Reading mutations in a minibinder against YajD

The target is the putative HNH nuclease YajD from Ligilactobacillus salitolerans.

Target sequence: MIPFDHRYCDVHAPLHKQYQVTSHKQKLVDYKQYNRTQRDDKANSFYRTKQWEQVRNYVVNRDMNMCQVCGNTVTNRKIVDHCIRLEYCRNPLDTANLNTLCYRCHGIKTRMEKRMVEQGKENILQHAKFSWWKKAINEKL

Starting minibinder: NEANDDRPYSPEEMRMQKKGLRYFLREARAAGGVGPFSPQEIRNIRRLVRRLRRNASPDDPELLRELAEVERMLAQ

Co-folded model of the target and the binder:
């Protein structure tokens, strides 16, 4: 799940900063830093929207408060997980890409995702279906 | 993992899942049956009914009646 981020702010860094730098390399560096910061802010903003809250509540009710991997009832910290991660999916509100997970199953998925990124296997993360995740996570329980 | 379905509910889990069953029952009654529910919703409620049956006290006749009603709806 996206961690709490105190860097979320009301003021966006204006794009004109990208063009005020004195060299092309300096402009490219500023642009990359600007885009990385804006990506983090956008993710935090997405999870605060009323649309996300409505969809999250729908998914938890659809899932009957059960972790869709292990089947256990989730009584606290109900995580609604993007099967295809937020940064890769086309529609972050698509309920077909959303599943309620317990803390343990979500943790296993997150660690597997991190290892896959480190191994250069982002292609799997962009296309893996929930049935694949369910099997892979259950093997590690 | 079907082994997880055999684990007994804690009291908190039992309270929460009884609420889930009752929510489903209210929605199904209002709809005149289970036809409007997605296949995923039907799979989830079937699993919930199985777990509640395993955990239900014989001394909870309201829950037993609610389970029976949901089971009848699902058998249609």
């Amino acid at each position: 799940m996206i961690p709490f981020d105190h860097r979320y702010c009301d003021v966006h860094a204006p794009l004109h900063k990208q063009y005020q730098v004195t060299s092309h390399k300096q402009k490219l560096v500023d642009y990359k830093q600007y885009n990385r910061t804006q990506r983090d802010d956008k993710a935090n903003s997405f999870y605060r929207t009323k649309q996300w809250e409505q969809v999250r509540n729908y998914v938890v009710n659809r899932d009957m408060n059960m972790c869709q991997v292990c089947g256990n009832t989730v009584t606290n910290r109900k995580i609604v997980d993007h099967c295809i991660r937020l940064e890769y999916c086309r529609n972050p509100l698509d309920t077909a890409n959303l599943n309620t997970l317990c803390y343990r199953c979500h943790g296993i998925k997150t660690r597997m995702e991190k290892r896959m990124v480190e191994q250069g296997k982002e292609n799997i993360l962009q296309h893996a279906k929930f049935s694949w995740w369910k099997k892979a996570i259950n093997e590690k329980l | 993992n079907e082994a997880n379905d055999d684990r007994p509910y804690s009291p908190e889990e039992m309270r929460m899942q009884k609420k889930g069953l009752r929510y489903f029952l209210r929605e199904a009654r209002a709809a005149g049956g289970v036809g409007p529910f997605s296949p995923q919703e039907i799979r989830n409620i079937r699993r919930l009914v199985r777990r509640l049956r395993r955990n239900a006290s014989p001394d909870d006749p309201e829950l037993l009646r609610e389970l029976a009603e949901v089971e009848r709806m699902l058998a249609q």

All structures and binding outcomes here are computed, not measured in experiments.

1. What happens with isoleucine in place of Met16, in the binder's first helix? The methionine rests against the target's Asn65, Thr75 and Lys78. Predicted binding is much stronger, and this variant becomes the running best. Isoleucine keeps Asn65 and Thr75 and trades Lys78 for Thr73, while the binder's Asn4 gains a hydrogen bond to target Asn72. A compact, branched side chain probably fits the threonine pair better than a long, flexible one.

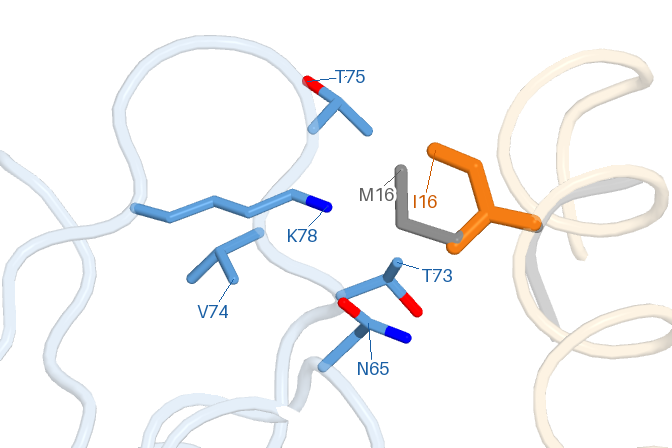
Isoleucine in place of Met16 near Asn65, Thr73, Thr75 and Lys78, with the old side chain gray, the new one orange and target residues blue. Each close-up shows one of several predicted models, with close polar atoms joined by dashes; the text counts only contacts that most of the models share.

2. How does glutamine fare in place of Asn4? This binder loop residue hydrogen-bonds to the target's Asn72 and the backbone of Cys70. Predicted binding is weaker, so Asn4 stays. Glutamine only grazes those residues and makes neither bond. Its extra methylene group may put the same amide out of register.

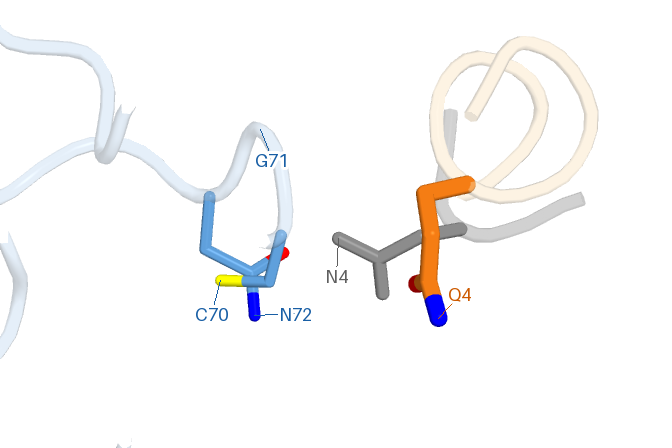
Glutamine in place of Asn4, beside the target's Cys70, Gly71 and Asn72.

3. What about tyrosine in place of Ile16, aspartate in place of Gln17 and lysine in place of Phe24, all in the first helix? Ile16 packs against the target's Asn65, Thr73 and Thr75, Gln17 hydrogen-bonds to Thr73 and the Met64 backbone, and Phe24 brushes Met64. Predicted binding is far weaker, and the variant is dropped. It has no reliable modelled placement, so new contacts cannot be read. Aspartate is shorter than glutamine and cannot normally donate a hydrogen bond, which may matter, but no mutation can be singled out.

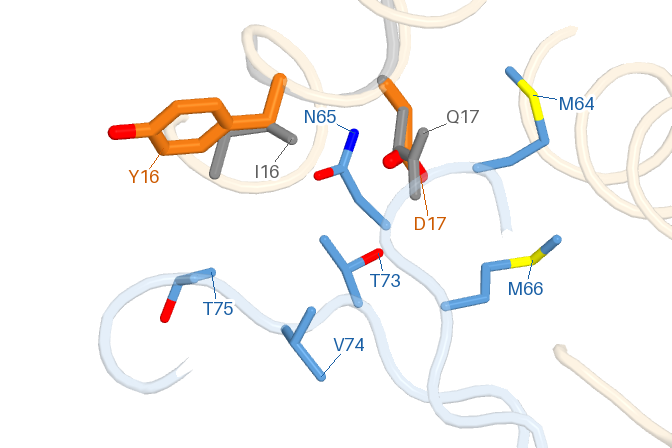
Tyrosine in place of Ile16 and aspartate in place of Gln17, overlaid on the earlier pose near the target's Met64, Asn65, Thr73 and Thr75.

4. What does serine do in place of Gly20? The glycine, in the first helix, makes only glancing contact with the target's Met64. Predicted binding is stronger, and Ser20 joins the running best. Serine packs against Met64 and hydrogen-bonds to its backbone and to target Asn65. The binder's Gln17 also gains a bond to the Asn65 backbone, although Asn4 loses its bond to Asn72. A small polar side chain appears to use space that glycine left empty.

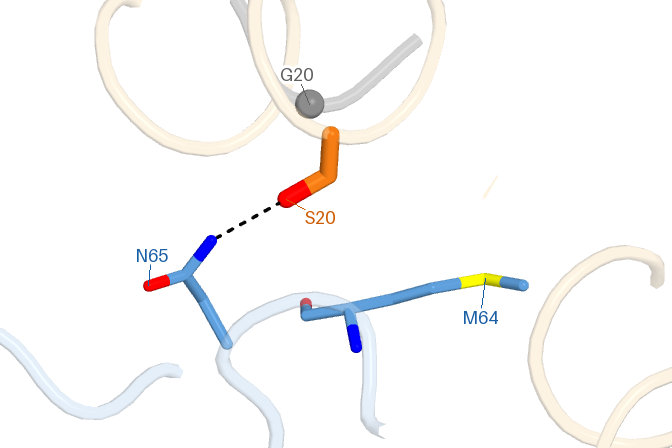
Serine in place of Gly20, beside the target's Met64 and Asn65.

5. What follows from lysine in place of Glu12, methionine in place of Phe37 and lysine in place of Arg51? Glu12, in the first helix, lies against the target's Thr75; the other two have no lasting target contact. The variant has stronger predicted binding, and all three mutations are carried forward. Lys12 keeps the packing and adds hydrogen bonds to target Asn76 and the Thr75 backbone, while Met37 and Lys51 remain out of contact. Lysine's ability to donate hydrogen bonds is a plausible reason, but the mutations are not tested separately.

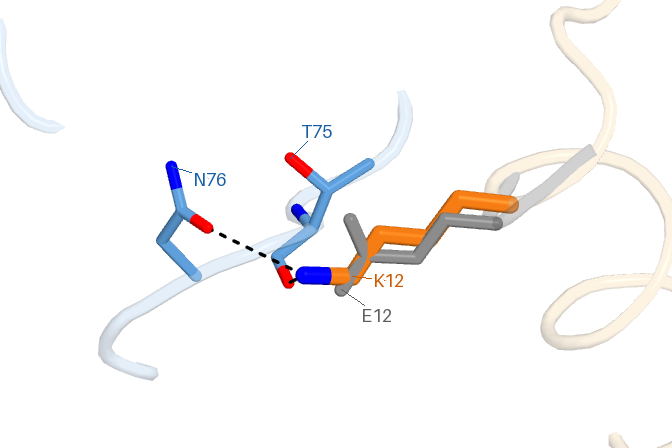
Lysine in place of Glu12, beside the target's Thr75 and Asn76.

6. How does the design respond to histidine in place of Asn4, leucine in place of Lys12 and glutamine in place of Glu13? Asn4 is bonded to the target's Cys70 and Asn72 in the running best, Lys12 to Thr75 and Asn76, and Glu13 packs against Thr73 and Thr75. Predicted binding comes out weaker, and none is kept. His4 leaves the target, Leu12 only packs against Thr75, and Gln13 retains just Thr73. The lost hydrogen bonds may be responsible. This second setback involving Asn4 is suggestive, though it does not isolate that residue.

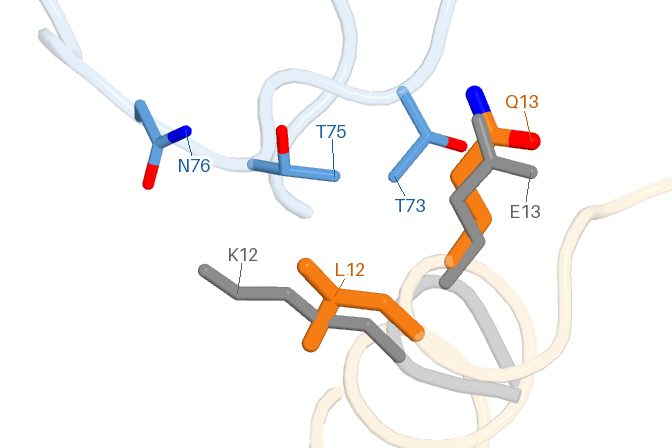
Leucine in place of Lys12 and glutamine in place of Glu13, near the target's Thr73, Thr75 and Asn76.

7. What happens with alanine in place of Ile45? This residue in the binder's second helix leans on the target's Met64. Predicted binding is about the same, so Ile45 remains. Alanine scarcely reaches Met64, while the binder's Gln40 and Asn44 gain hydrogen bonds to target Asp63 and the Arg62 backbone. Either the lost packing matters little or those bonds compensate.

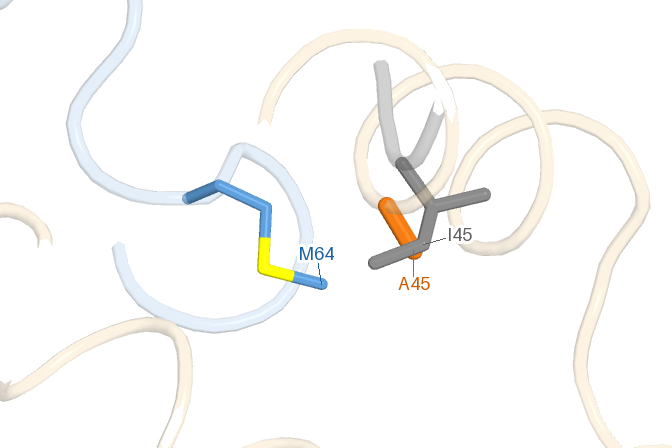
Alanine in place of Ile45, beside the target's Met64.

8. And leucine in place of Tyr9? This binder loop residue just skims the target's Thr73. There is no real change in predicted binding, and the running best stands. Leucine makes the same faint contact, suggesting that the position is peripheral and needs no aromatic ring.

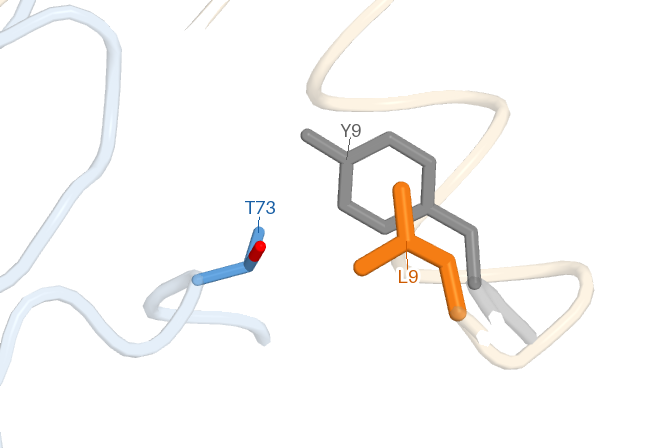
Leucine in place of Tyr9, beside the target's Thr73.

9. What comes of valine in place of Arg7, asparagine in place of Tyr9 and arginine in place of Lys12? Arg7 and Tyr9 lightly touch the target's Asn72 and Thr73, respectively, and Lys12 bonds to Thr75 and Asn76. Predicted binding holds level, and the variant is not adopted. Val7 and Asn9 make no stable contact, while Arg12 keeps the Thr75 packing and backbone bond but misses Asn76. The faint loop contacts and the Asn76 bond seem dispensable in this combination.

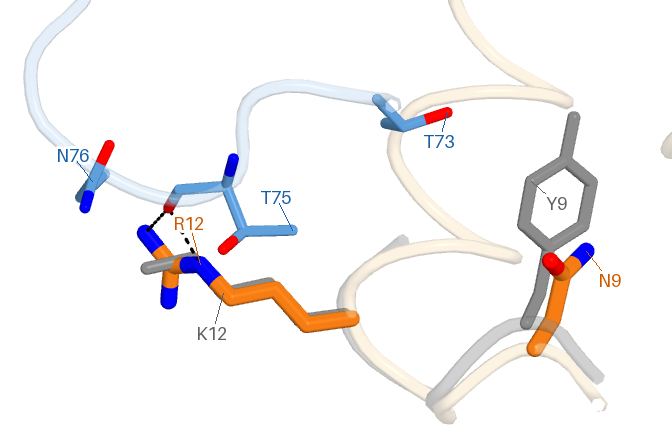
Asparagine in place of Tyr9 and arginine in place of Lys12, near the target's Thr73, Thr75 and Asn76.

10. What about glutamine in place of Lys12, tyrosine in place of Glu13 and leucine in place of Glu41? Lys12 bonds to the target's Thr75 and Asn76, Glu13 covers Thr73 and Thr75, and Glu41, in the second helix, grazes Arg62. Predicted binding is essentially unchanged, as is the running best. Gln12 packs against Thr75 without hydrogen bonds, Tyr13 covers both threonines, and Leu41 settles against Arg62 and Met64. New packing may offset the lost bonds.

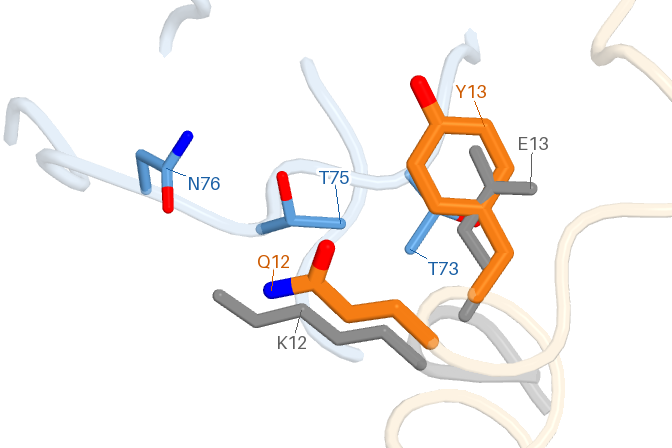
Glutamine in place of Lys12 and tyrosine in place of Glu13, near the target's Thr73, Thr75 and Asn76.

11. How do arginine in place of Glu13, tyrosine in place of Ile16 and asparagine in place of Gln40 work together? Glu13 and Ile16 both contact the target's Thr73 and Thr75, Ile16 also meets Asn65, and Gln40 hydrogen-bonds to Gln68. The result is weaker predicted binding, and the variant is set aside. Arg13 and Asn40 preserve their predecessors' contacts. Tyr16 swaps Thr73 for Lys78 and bonds to the Thr75 backbone, while the binder's Lys12 and Gln17 lose their bonds to the target backbone. The bulky ring may disturb its neighbours, which would also fit variant 3, although neither tests tyrosine alone.

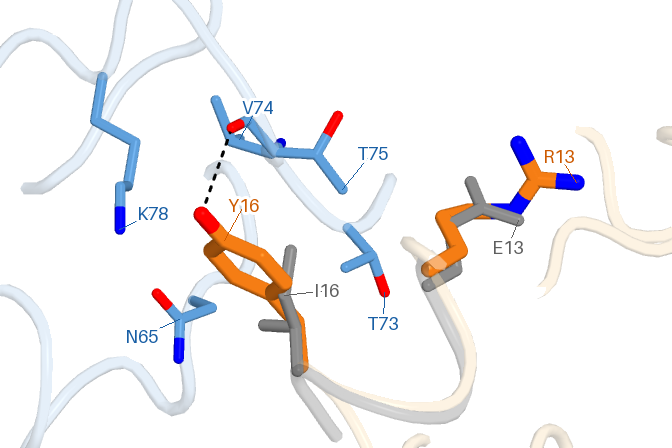
Arginine in place of Glu13 and tyrosine in place of Ile16, near the target's Asn65, Thr73, Thr75 and Lys78.

12. What does threonine do in place of Ser20? The serine packs against the target's Met64 and bonds to its backbone and to Asn65. Predicted binding hardly moves, and Ser20 is retained. Threonine keeps the packing and the Asn65 bond but loses the backbone bond. A small side chain with a hydroxyl seems to be enough here.

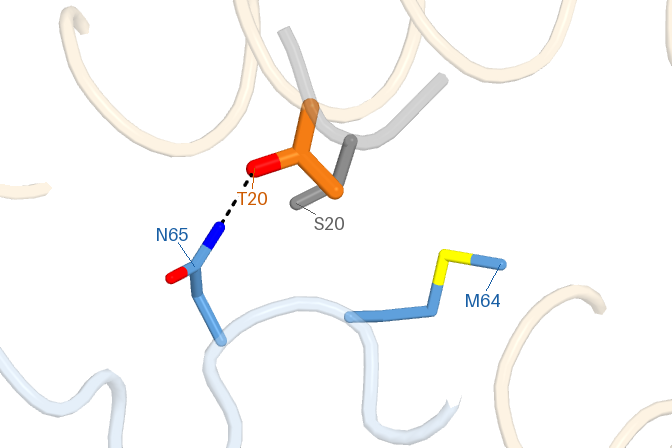
Threonine in place of Ser20, beside the target's Met64 and Asn65.

13. What happens with arginine in place of Ile45, which rests on the target's Met64? Predicted binding is again about the same, and isoleucine stays. Arginine still packs against Met64 and adds a hydrogen bond to the backbone of target Arg62, while the binder's Phe24 loses its Met64 packing. Taken with the alanine variant, this suggests a position tolerant of both size and charge.

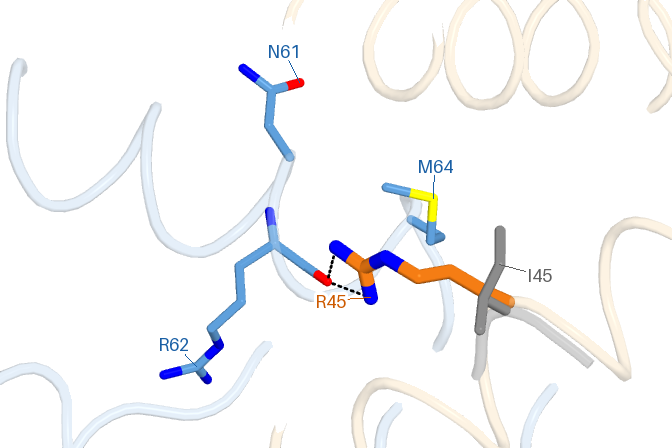
Arginine in place of Ile45, beside the target's Asn61, Arg62 and Met64.

14. What about serine in place of Asn44 and lysine in place of Arg46, both in the second helix? Asn44 packs against the target's Met66 and hydrogen-bonds to Gln68; Arg46 has no persistent contact. Predicted binding is weaker, so both original residues stay. Ser44 keeps the Gln68 bond but loses Met66, and Lys46 stays clear of the target. The missing packing is the likeliest cause, though the lysine cannot be ruled out.

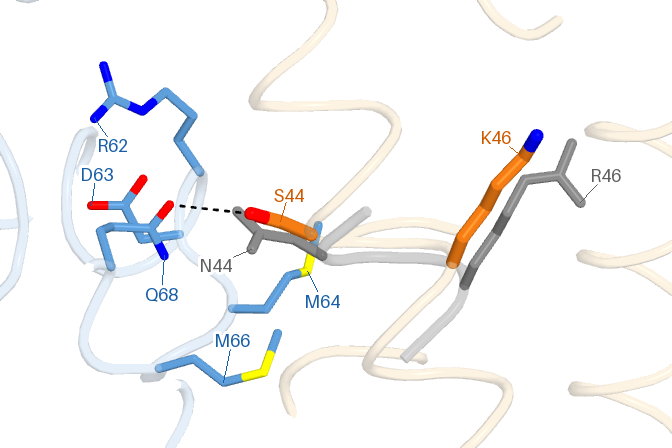
Serine in place of Asn44 and lysine in place of Arg46, near the target's Arg62, Met64, Met66 and Gln68.

15. What follows from threonine in place of Lys12, aspartate in place of Glu13 and glutamate in place of Tyr23? Lys12 bonds to the target's Thr75 and Asn76, Glu13 lies on Thr73 and Thr75, and Tyr23, further along the first helix, packs against Asn61. Predicted binding shows no clear change, and the variant is not kept. Thr12 and Glu23 only brush their partners, and Asp13 keeps just Thr73. New hydrogen bonds elsewhere, including one from the binder's Glu41 to target Tyr58, may compensate. Lysine is evidently not essential at position 12.

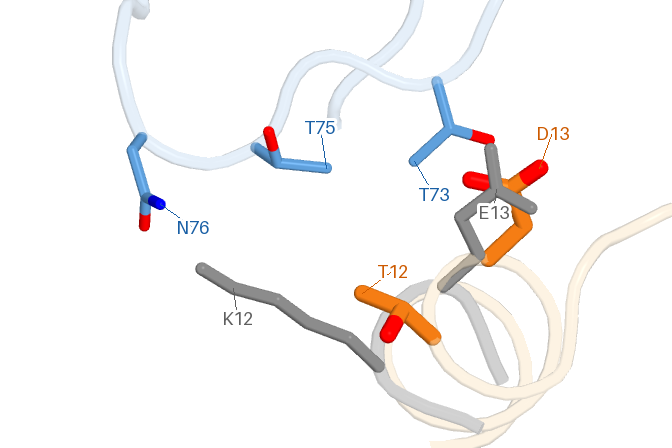
Threonine in place of Lys12 and aspartate in place of Glu13, near the target's Thr73, Thr75 and Asn76.

16. How does the design fare with alanine in place of Pro39 and alanine in place of Leu48, both in the second helix? Pro39 has no regular target contact, and Leu48 packs against the target's Met64 and Met66. Predicted binding is stronger, and both mutations enter the running best. Ala39 remains out of contact, and Ala48 still meets both methionines, but the binder shifts. Its Glu2 gains a salt bridge to target Lys134, Arg7 bonds to Asn72, and Leu21 reaches Met64, while contacts with Thr75 fall away. The smaller residue at 48 may let the helices reseat, though removing the proline could also contribute.

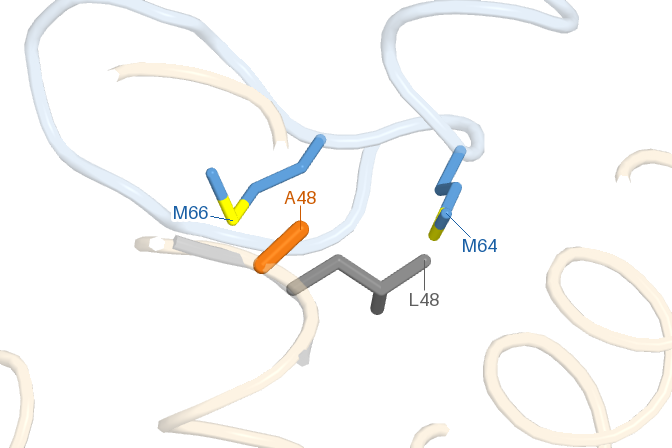
Alanine in place of Leu48 beside the target's Met64 and Met66, with the old binder overlaid on the new pose.

The best design overall is variant 16, with far stronger predicted binding than the start and a confidently modelled interface. It carries Lys12, Ile16, Ser20, Met37, Ala39, Ala48 and Lys51.

Final sequence: NEANDDRPYSPKEMRIQKKSLRYFLREARAAGGVGPMSAQEIRNIRRAVRKLRRNASPDDPELLRELAEVERMLAQ

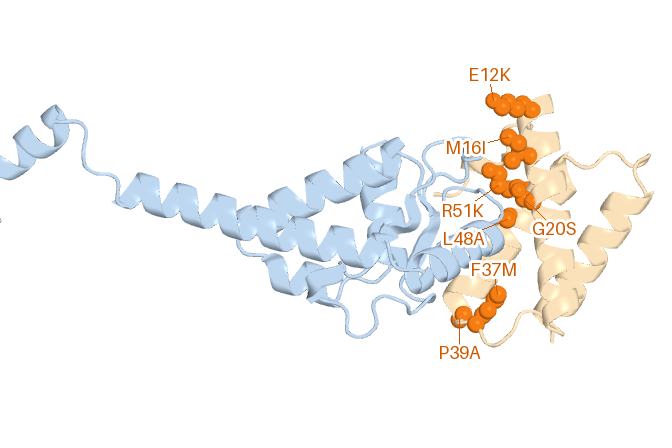
The whole final complex, with the target pale blue, the binder pale orange and side chains that differ from the start as orange spheres.

So what does this target want? The predictions favor a binder that surrounds the target's Met64 loop with packing and neutral hydrogen bonds. In the final model, the binder's Ser20, Leu21, Phe24 and Ala48 pack around Met64. The best-supported choices are compact, branched isoleucine at 16, against target Thr73, and a small hydroxyl side chain at 20, bonded to target Asn65. Gln17 supplies an amide for the target's Thr73 and Met64 backbone. Asparagine is favored over serine at 44, where it ends up bonded to target Gln68 and Asn99, and alanine is favored at 48, at least alongside Ala39.

Acidic Glu2 and Glu41 pair with the target's Lys134 and Arg62 in the final model. The binder's Arg47 and Lys51 bond to the backbone of the target loop from Gln68 to Gly71, although Arg47 sits near the like charge of Lys134. Binder positions 9, 12 and 45 appear tolerant. The predictions caution against tyrosine at 16 and shortening residue 44, both tested only in combinations, and against replacing Asn4, whose contacts belong to the earlier pose.